# Side-chain replacements in a nanobody designed against a luciferase-like protein

The target is a luciferase-like domain-containing protein from the Terrabacteria group.

Target sequence: MAEPTYPILDPLLHLAYVAAATERLLLATGVLLLPQRNPVVLAKQVASLDVLSGGRFVLGIGVGSVEQEMTAIGVPMAARGARADDYLAAMRALWTGPGPVAHAGRFASFSGVDAHPRPMQKGGPRIVVGGHSPAAFRRAVAHGHGWYGVALDPAAAARCIHGLRRAADEVERPAELGDLEITVTPAERGVLEVGAAPDQPFDKAAVEAFAAAGVDRLVPVMAEITVERPLVSSPSPRAVAERLEALAELVI

Starting nanobody, numbered sequentially along the chain: EVQLVESGGGLVQPGGSLRLSCAASGFTLEYYMMSWVRQAPGKGLEWIGRIDEDSYLAYNPSLKSLVTISRDNSKNTLYLQMNSLRAEDTATYYCARGPDGEYYDDEFEPAYWGQGTTVTVSS

A model of the two together, with the target as the first chain:
């Protein structure tokens, strides 16, 4: 993940701005730490972003592992995976139920909530689970449409995919989730370069190595947004989004 | 302050059994991935197994039939039960926490280590 002191925009606000500047690009969080958010509030934020993006939003989630951060927001570390599962169930109910909705879960309980708007995608956006630990792999298999790996080279991606296959032996995957989609952000910036010339937009050998490992989708690193220039004006989200759309046809 | 203190080592006869303990302080053991690792004299580190925050177990396949990892969350203590010990099991045994953040399944980089407890298997 990014350094704690690196200036990062709120992901949902950032993606709302990008949604206005793009037409075809899928927009994803990578990732929101689900136990750290109120599920009723988040469900509305997600539904709103899905509408604003015209159904292009993908909800990337994780659970967090930093005890100091969890303590600071008053959320216990204990059972954080189960808490995330319960929150996701509550959010799905809010997105799909003819309202008002009641939810009586282990960690979230409410009644009489009629959340609007509904997401544009029926039932809510696709859910992608991040993390490289065995627990994260099990969560992806049990609850996610996809899994998201951060800053991986092809060998590391293959090891994570092996872990995901092991997790599939440990937990049941509901049939309605379909095949698990494997998405990776490459460790090296040169694999998919946002600022690269059109005739050299990616490292073909590296992309082929990711595909051979079992990766379904690569997400480029946004060099102008995420790199070493903390006091310089960032390129506009529109300029970045237009570059990403130009590169989208080159992804696996 | 994170501390891990192993105990229960000592001299044991071949074929014998031993249970090692790892008392954790400064953190709640249940929240983290915890591992046992050993180092035989003159050898590198050998991973024994782990228990994660969801209580799932994984073991080194070559040791799986000989060891059992458990924990007692009320005592904040991790255990390693070893059976049918042989001379090649002579080693210093460590408990370890982590990695705490993002990690890959085969990149074992613990954040914290105990001091170790020595097991000698000898007639």
């Amino acid at each position: 993940m990014a350094e704690p002191t690196y200036p990062i925009l709120d992901p949902l606000l950032h993606l709302a701005y990008v949604a206005a500047a793009t037409e075809r690009l899928l927009l994803a969080t990578g990732v929101l730490l689900l136990p750290q958010r109120n599920p009723v509030v988040l469900a509305k934020q997600v539904a709103s972003l899905d509408v604003l993006s015209g159904g292009r939003f993908v909800l990337g989630i994780g659970v967090g592992s930093v005890e100091q951060e969890m303590t600071a927001i008053g959320v216990p570390m204990a059972a954080r995976g189960a808490r995330a599962d319960d929150y996701l169930a509550a959010m799905r109910a809010l997105w799909t139920g003819p309202g008002p909705v009641a939810h009586a879960g282990r960690f979230a309980s409410f009644s009489g909530v009629d959340a609007h708007p509904r997401p544009m995608q029926k039932g809510g956006p696709r859910i992608v689970v991040g993390g490289h630990s065995p627990a994260a792999f099990r969560r992806a298999v049990a609850h996610g449409h996809g899994w998201y790996g951060v800053a991986l080279d092809p060998a590391a991606a293959a090891r994570c995919i092996h872990g995901l296959r092991r997790a599939a032996d440990e937990v049941e995957r509901p049939a309605e989730l379909g095949d698990l989609e494997i998405t990776v952000t490459p460790a090296e910036r040169g694999v998919l370069e946002v600022g690269a010339a059109p005739d050299q937009p990616f490292d073909k050998a590296a992309v082929e190595a990711f595909a051979a490992a079992g990766v379904d989708r690569l997400v480029p690193v946004m060099a102008e947004i995420t790199v070493e220039r903390p006091l310089v004006s960032s390129p506009s989200p529109r300029a970045v989004a237009e570059r990403l759309e130009a590169l989208a046809e080159l992804v696996i | 302050e994170v501390q891990l203190v192993e105990s229960g080592g000592g001299l044991v006869q071949p074929g014998g059994s031993l249970r090692l303990s790892c008392a954790a302080s400064g953190f709640t053991l249940e929240y983290y991935m915890m591992s046992w690792v050993r180092q035989a004299p003159g050898k590198g580190l050998e991973w024994i197994g782990r228990i994660d925050e969801d209580s799932y177990l994984a073991y080194n396949p070559s040791l799986k039939s000989l060891v059992t990892i458990s924990r007692d969350n009320s005592k904040n203590t991790l255990y390693l039960q070893m059976n049918s010990l042989r001379a090649e099991d002579t080693a210093t045994y460590y408990c370890a926490r982590g990695p705490d953040g993002e990690y890959y399944d085969d990149e074992f980089e613990p954040a914290y280590w105990g001091q170790g407890t020595t097991v000698t298997v000898s007639s």

All structures and binding effects described here are computed estimates that await experimental confirmation.

## E102Y/D106Q

The predicted effect of E102Y/D106Q on binding is essentially null relative to the starting design, which remains the template. In the binder's CDR3 loop, Glu102 hydrogen-bonds to the backbone of target His132, whereas Tyr102 only grazes that residue. Binder Asp106 forms a salt bridge with target Arg159, and neutral Gln106 finds no lasting partner. The binder shifts, losing some packing elsewhere, but its Thr28 gains a hydrogen bond to target Glu67 and its Glu53 meets target Ala135. These gains may offset the losses.

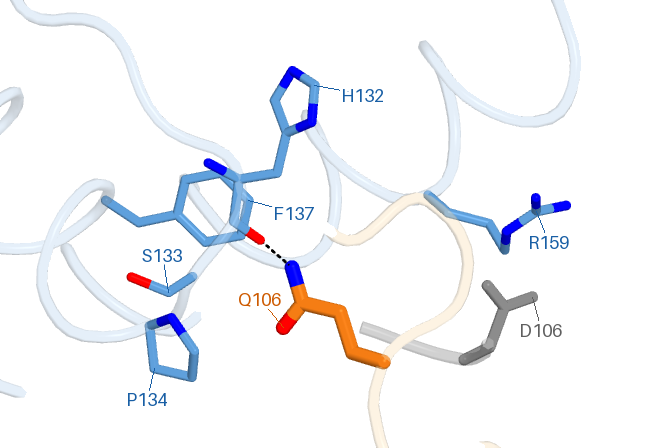
D106Q is shown with target His132, Ser133, Pro134, Phe137 and Arg159, with the old side chain in gray, the new one in orange and target residues in blue. These views use one predicted model apiece and draw its polar contacts as dashes; some don't hold up in repeat predictions, and the text doesn't count them.

## R50D/D52W

The R50D/D52W candidate is predicted to bind far less strongly and is dropped. In the template's CDR2, Arg50 lies near the like-charged target Arg166, and Asp52 pairs with target Arg138. The candidate cannot be placed reliably on the target. Asp50 might relieve repulsion, but bulky, neutral Trp52 cannot keep the salt bridge. Either replacement, or both, could be responsible.

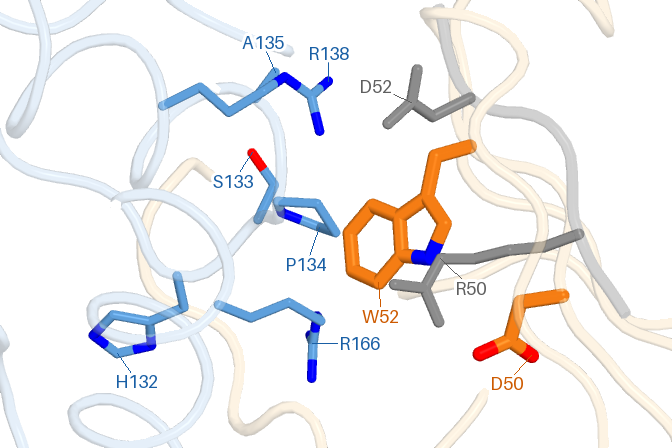
R50D/D52W is shown with target residues including Pro134, Arg138 and Arg166.

## Y31R

The expected effect of Y31R on affinity is strongly detrimental, so the template stands. Binder Tyr31, in CDR1, rests against target Glu67, Met77 and Ala78, while its backbone hydrogen-bonds to target Arg80. With arginine here, no dependable binding mode emerges. A flexible, charged chain probably substitutes poorly for the flat ring, and it may also repel target Arg80.

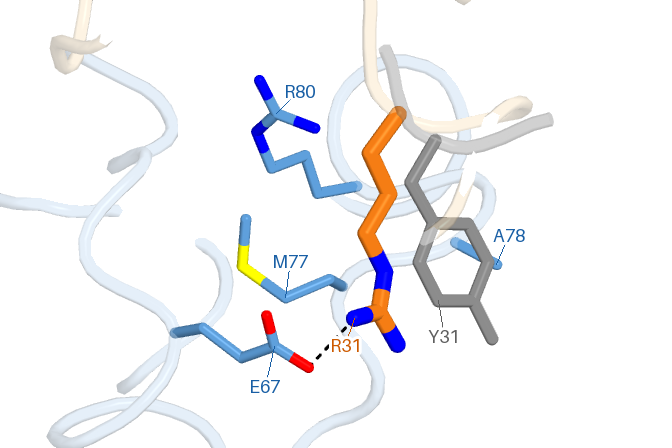
Y31R is shown with target Glu67, Met77, Ala78 and Arg80.

## E53M/E102S

Modelled binding under E53M/E102S is severely impaired, and neither replacement is kept. In the template, Glu53 of CDR2 lies along target Arg80 and forms a salt bridge with it, while Glu102 bonds to the backbone of target His132. The candidate's position is too uncertain to assign contacts. Methionine removes the complementary charge and serine has a shorter reach, but their effects cannot be separated.

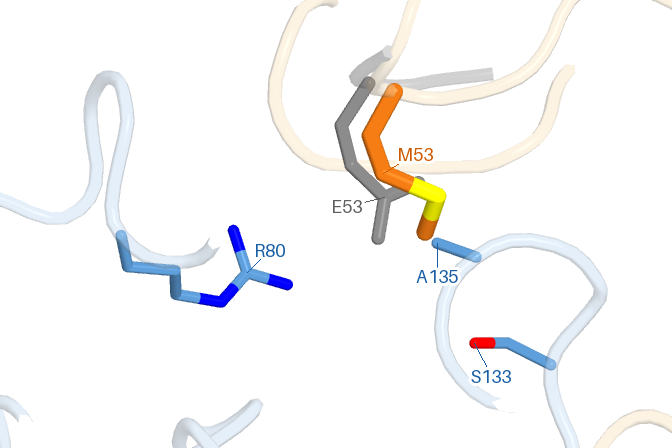
E53M is shown with target Arg80, Ser133 and Ala135.

## E107A

The E107A candidate shows better predicted binding and becomes the template. Binder Glu107, in CDR3, forms a salt bridge with target Arg159, which Ala107 hardly reaches. The binder settles differently: its Tyr103 moves from target Ser133 and Pro134 to His132 and Val150, and its Tyr104 exchanges target Leu152 for Ser133. Releasing the salt bridge may let the loop pack more favorably, so an ion pair is not necessarily worth preserving.

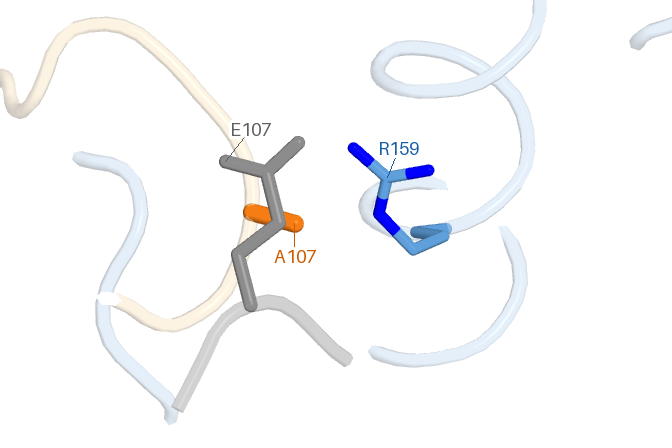
E107A is shown with target Arg159.

## Y56F/L57I

The computed effect of Y56F/L57I on binding is favorable, and both CDR2 replacements join the template. Binder Phe56 lies against target Arg138 and Glu170 just as the tyrosine does, suggesting that the hydroxyl is dispensable. Binder Leu57 brushes target Arg166, whereas Ile57 makes no persistent contact.

As the binder moves, its Arg50 draws away from target Arg166, its Asp54 switches salt-bridge partners from target Arg138 to Arg139, and its Tyr103 leaves target His132. Reduced repulsion may contribute, although neither replacement can be credited alone.

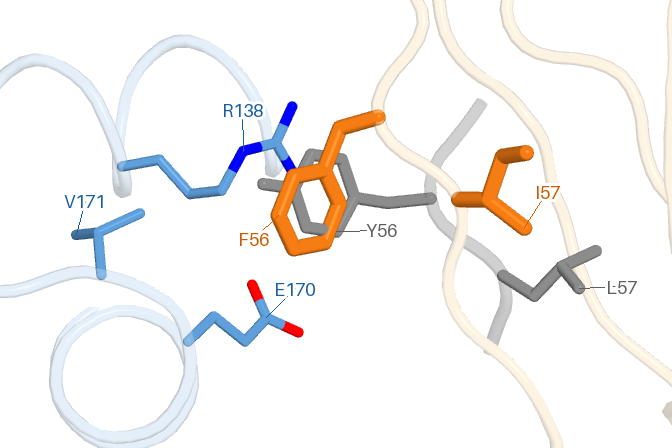
Y56F/L57I is shown with target Arg138, Glu170 and Val171.

## F56L/P110R

The F56L/P110R candidate is expected to bind much less strongly and is set aside. Binder Leu56 retains the contact with target Arg138 but loses the one with Glu170. In CDR3, neither Pro110 nor Arg110 engages the target consistently. The binder shifts, returning its Arg50 toward target Arg166, although its Glu53 gains a hydrogen bond to target Ser133 and its Asp54 a salt bridge with Arg138. Losing the ring's broad surface, proline's restraint on the loop, or both may outweigh these new bonds.

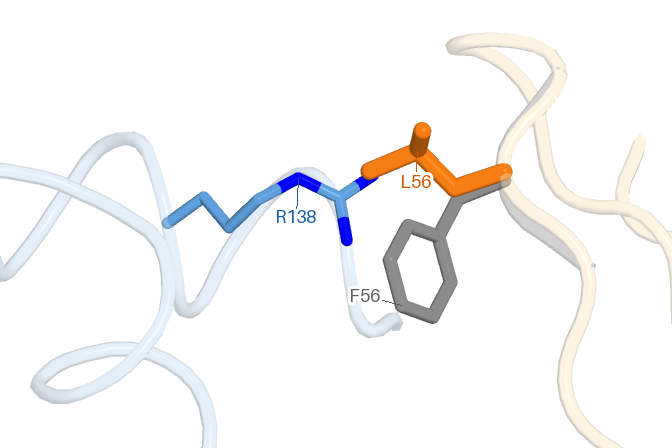
F56L is shown with target Arg138, with the old binder superimposed on the new pose.

## E53W

The predicted effect of E53W on affinity is highly detrimental, and the template keeps Glu53. That glutamate now rests against target Arg80 without a salt bridge, and the tryptophan candidate has no well-defined placement. Together with E53M/E102S, this suggests that a hydrophobic side chain suits the surroundings of target Arg80 less well than an acidic one.

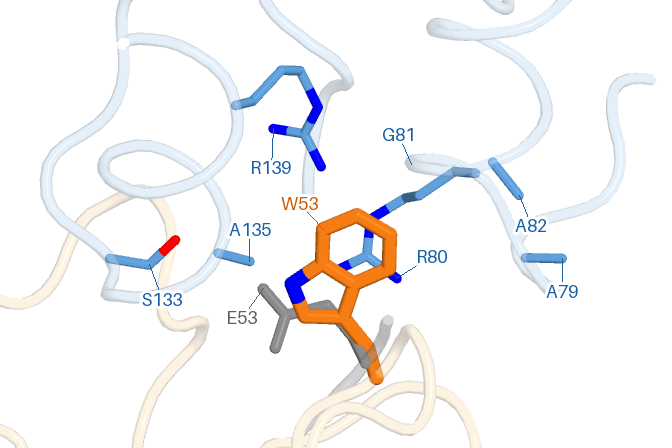
E53W is superimposed on the earlier design's pose, with target residues including Arg80, Ser133, Ala135 and Arg139.

## E102W

Computed binding under E102W is roughly preserved, leaving the template unchanged. Binder Glu102 contacts target His132 and hydrogen-bonds to it through the binder's main chain. Trp102 keeps part of this bonding, loses the backbone-to-backbone link, and adds packing against target Met1 and Val150. The added nonpolar contact may simply balance the lost bond.

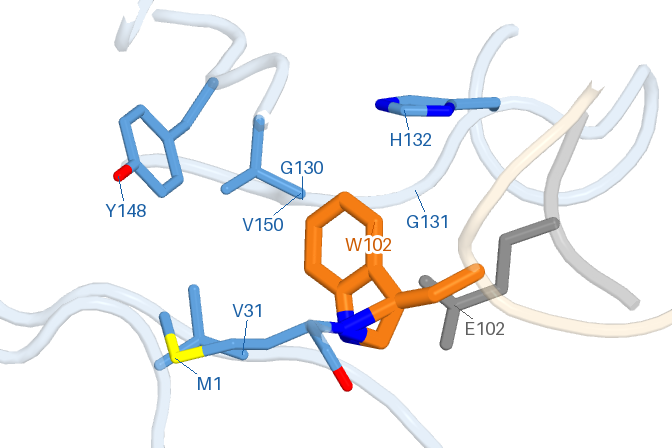
E102W is shown with target residues including Met1, His132 and Val150.

## G101R

The G101R candidate shows about the same modelled binding and is not adopted. Gly101, in the binder's CDR3, skims target Ser65 and Ser133, while Arg101 has no stable contact. The long side chain is probably tolerated because it stays clear of the target.

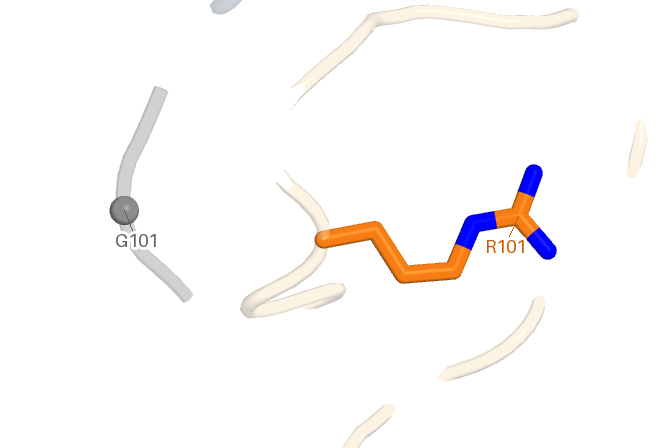
G101R is shown with the old binder superimposed on the new pose and no target residue near enough to draw.

## M33D/A107E

The prediction for M33D/A107E is an unfavorable effect on binding, so neither replacement is retained. Binder Met33, in CDR1, lightly contacts target Pro134, and Asp33 makes only glancing contact with Ser133 and Pro134. Binder Ala107 is by now clear of the target, and the restored Glu107 approaches target Arg159 without recovering its salt bridge. Binder Asp54 does regain target Arg138. Reversing the helpful E107A plausibly contributes to the decline, as may an unpaired charge at position 33.

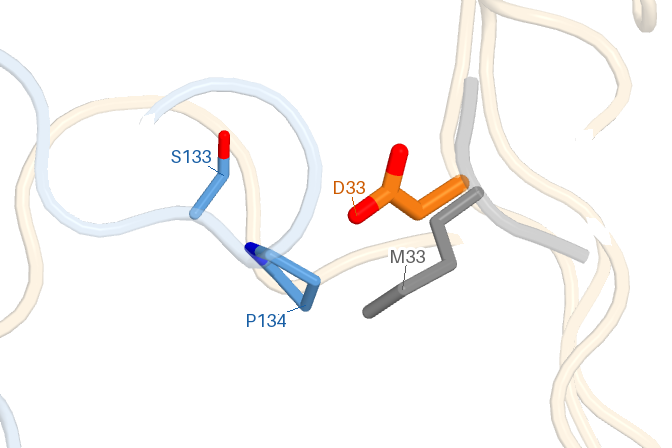
M33D is shown with target Ser133 and Pro134.

## G101P

The G101P candidate is predicted to bind about as strongly as the template, which retains glycine. Pro101 gives up the faint contacts with target Ser65 and Ser133. Elsewhere, binder Asp54 pairs with target Arg138 while binder Arg50 nears target Arg166, changes that may cancel. Tolerance of both proline and arginine suggests that glycine's flexibility is not essential here.

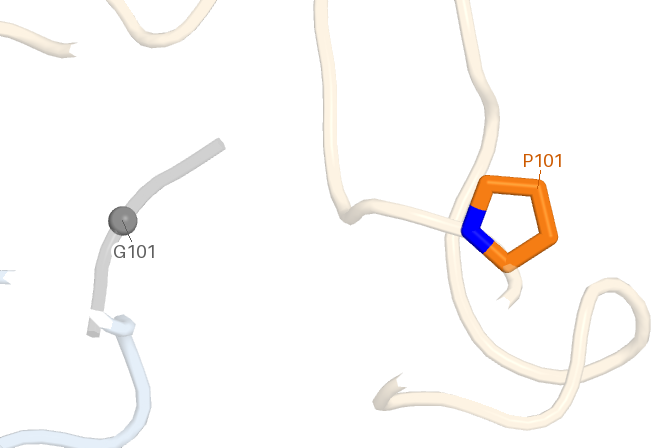
G101P is shown with the old binder superimposed on the new pose and no target residue within drawing distance.

## Y103F

The expected effect of Y103F on affinity is beneficial, and this candidate becomes the template. Before the replacement, binder Tyr103 contacts target Ala156 and hydrogen-bonds to Arg159. Phe103 instead nestles against target Val31, Gly130, Gly131, His132 and Val150. Without the hydroxyl, the ring probably suits this largely nonpolar patch better, since burying an unpaired polar group is costly. In the accompanying shift, binder Glu102 gains contact with target Gly62 and a hydrogen bond to the backbone of Val63, and binder Asp54 recovers its salt bridge with target Arg138.

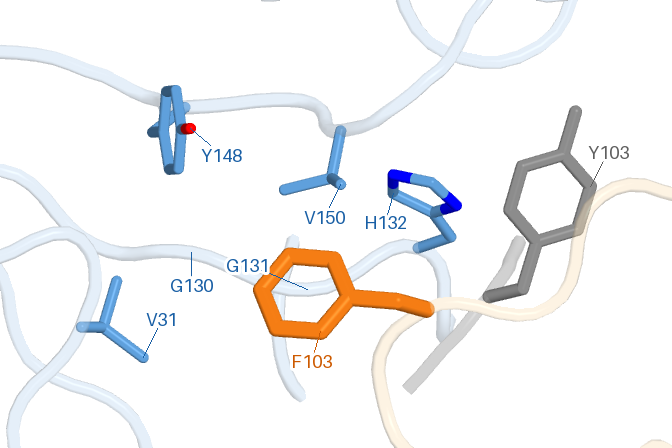
Y103F is shown with target Val31, Gly130, Gly131, His132, Tyr148 and Val150, with the old binder superimposed on the new pose.

## Y31F

Predicted binding under Y31F is essentially preserved, and the template keeps tyrosine. Binder Phe31 reproduces the packing against target Glu67, Met77 and Ala78, as well as the main-chain hydrogen bond to Arg80. Set beside Y31R, this suggests that the ring matters and the hydroxyl adds little.

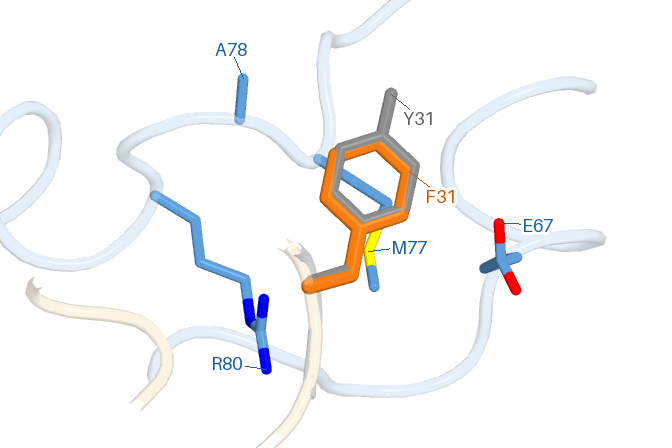
Y31F is shown with target Glu67, Met77, Ala78 and Arg80.

## Y56F/L57I/Y103F/E107A in combination

The best design overall carries Y56F/L57I/Y103F/E107A. It is predicted to bind far better than the starting nanobody, and its interface is modelled with confidence.

Final sequence: EVQLVESGGGLVQPGGSLRLSCAASGFTLEYYMMSWVRQAPGKGLEWIGRIDEDSFIAYNPSLKSLVTISRDNSKNTLYLQMNSLRAEDTATYYCARGPDGEFYDDAFEPAYWGQGTTVTVSS

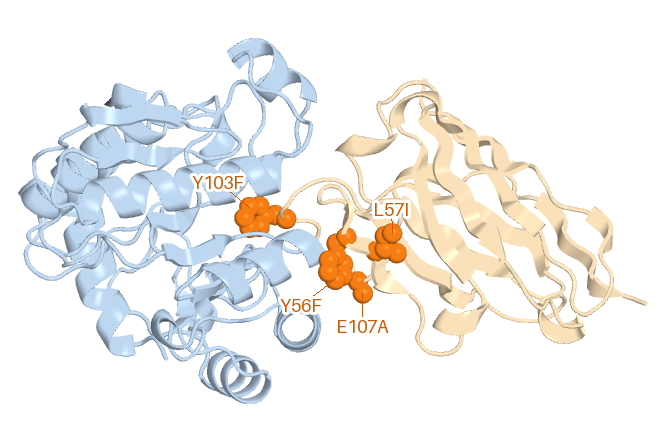
The whole final complex is shown with the target in pale blue, the binder in pale orange and the side chains that differ from the start as orange spheres.

The predictions favor a binder that combines aromatic packing with an acidic CDR2. Binder position 31 takes tyrosine or phenylalanine against target Glu67, Met77 and Ala78, beside binder Tyr32, which hydrogen-bonds to Glu67. Position 103 favors phenylalanine against the patch around target Val31 and Val150, and a ring at position 56 spans target Arg138 and Glu170. Binder Asp52 and Asp54 pair with target Arg138, Asp54 also reaches Arg139, and Glu53 lies against target Arg80. In CDR3, residues 102 and 104 hydrogen-bond with target His132, and the backbone of Asp105 with target Arg159.

Binder position 107 fares better with alanine than with glutamate, while position 101 accepts arginine or proline and position 102 accepts tryptophan without evident gain. The predictions argue most directly against arginine at 31 and tryptophan at 53. Removing the acid at 52, the ring at 56 or the proline at 110, or placing an acid at 33 or 50, also warrants caution, although that evidence comes only from paired replacements.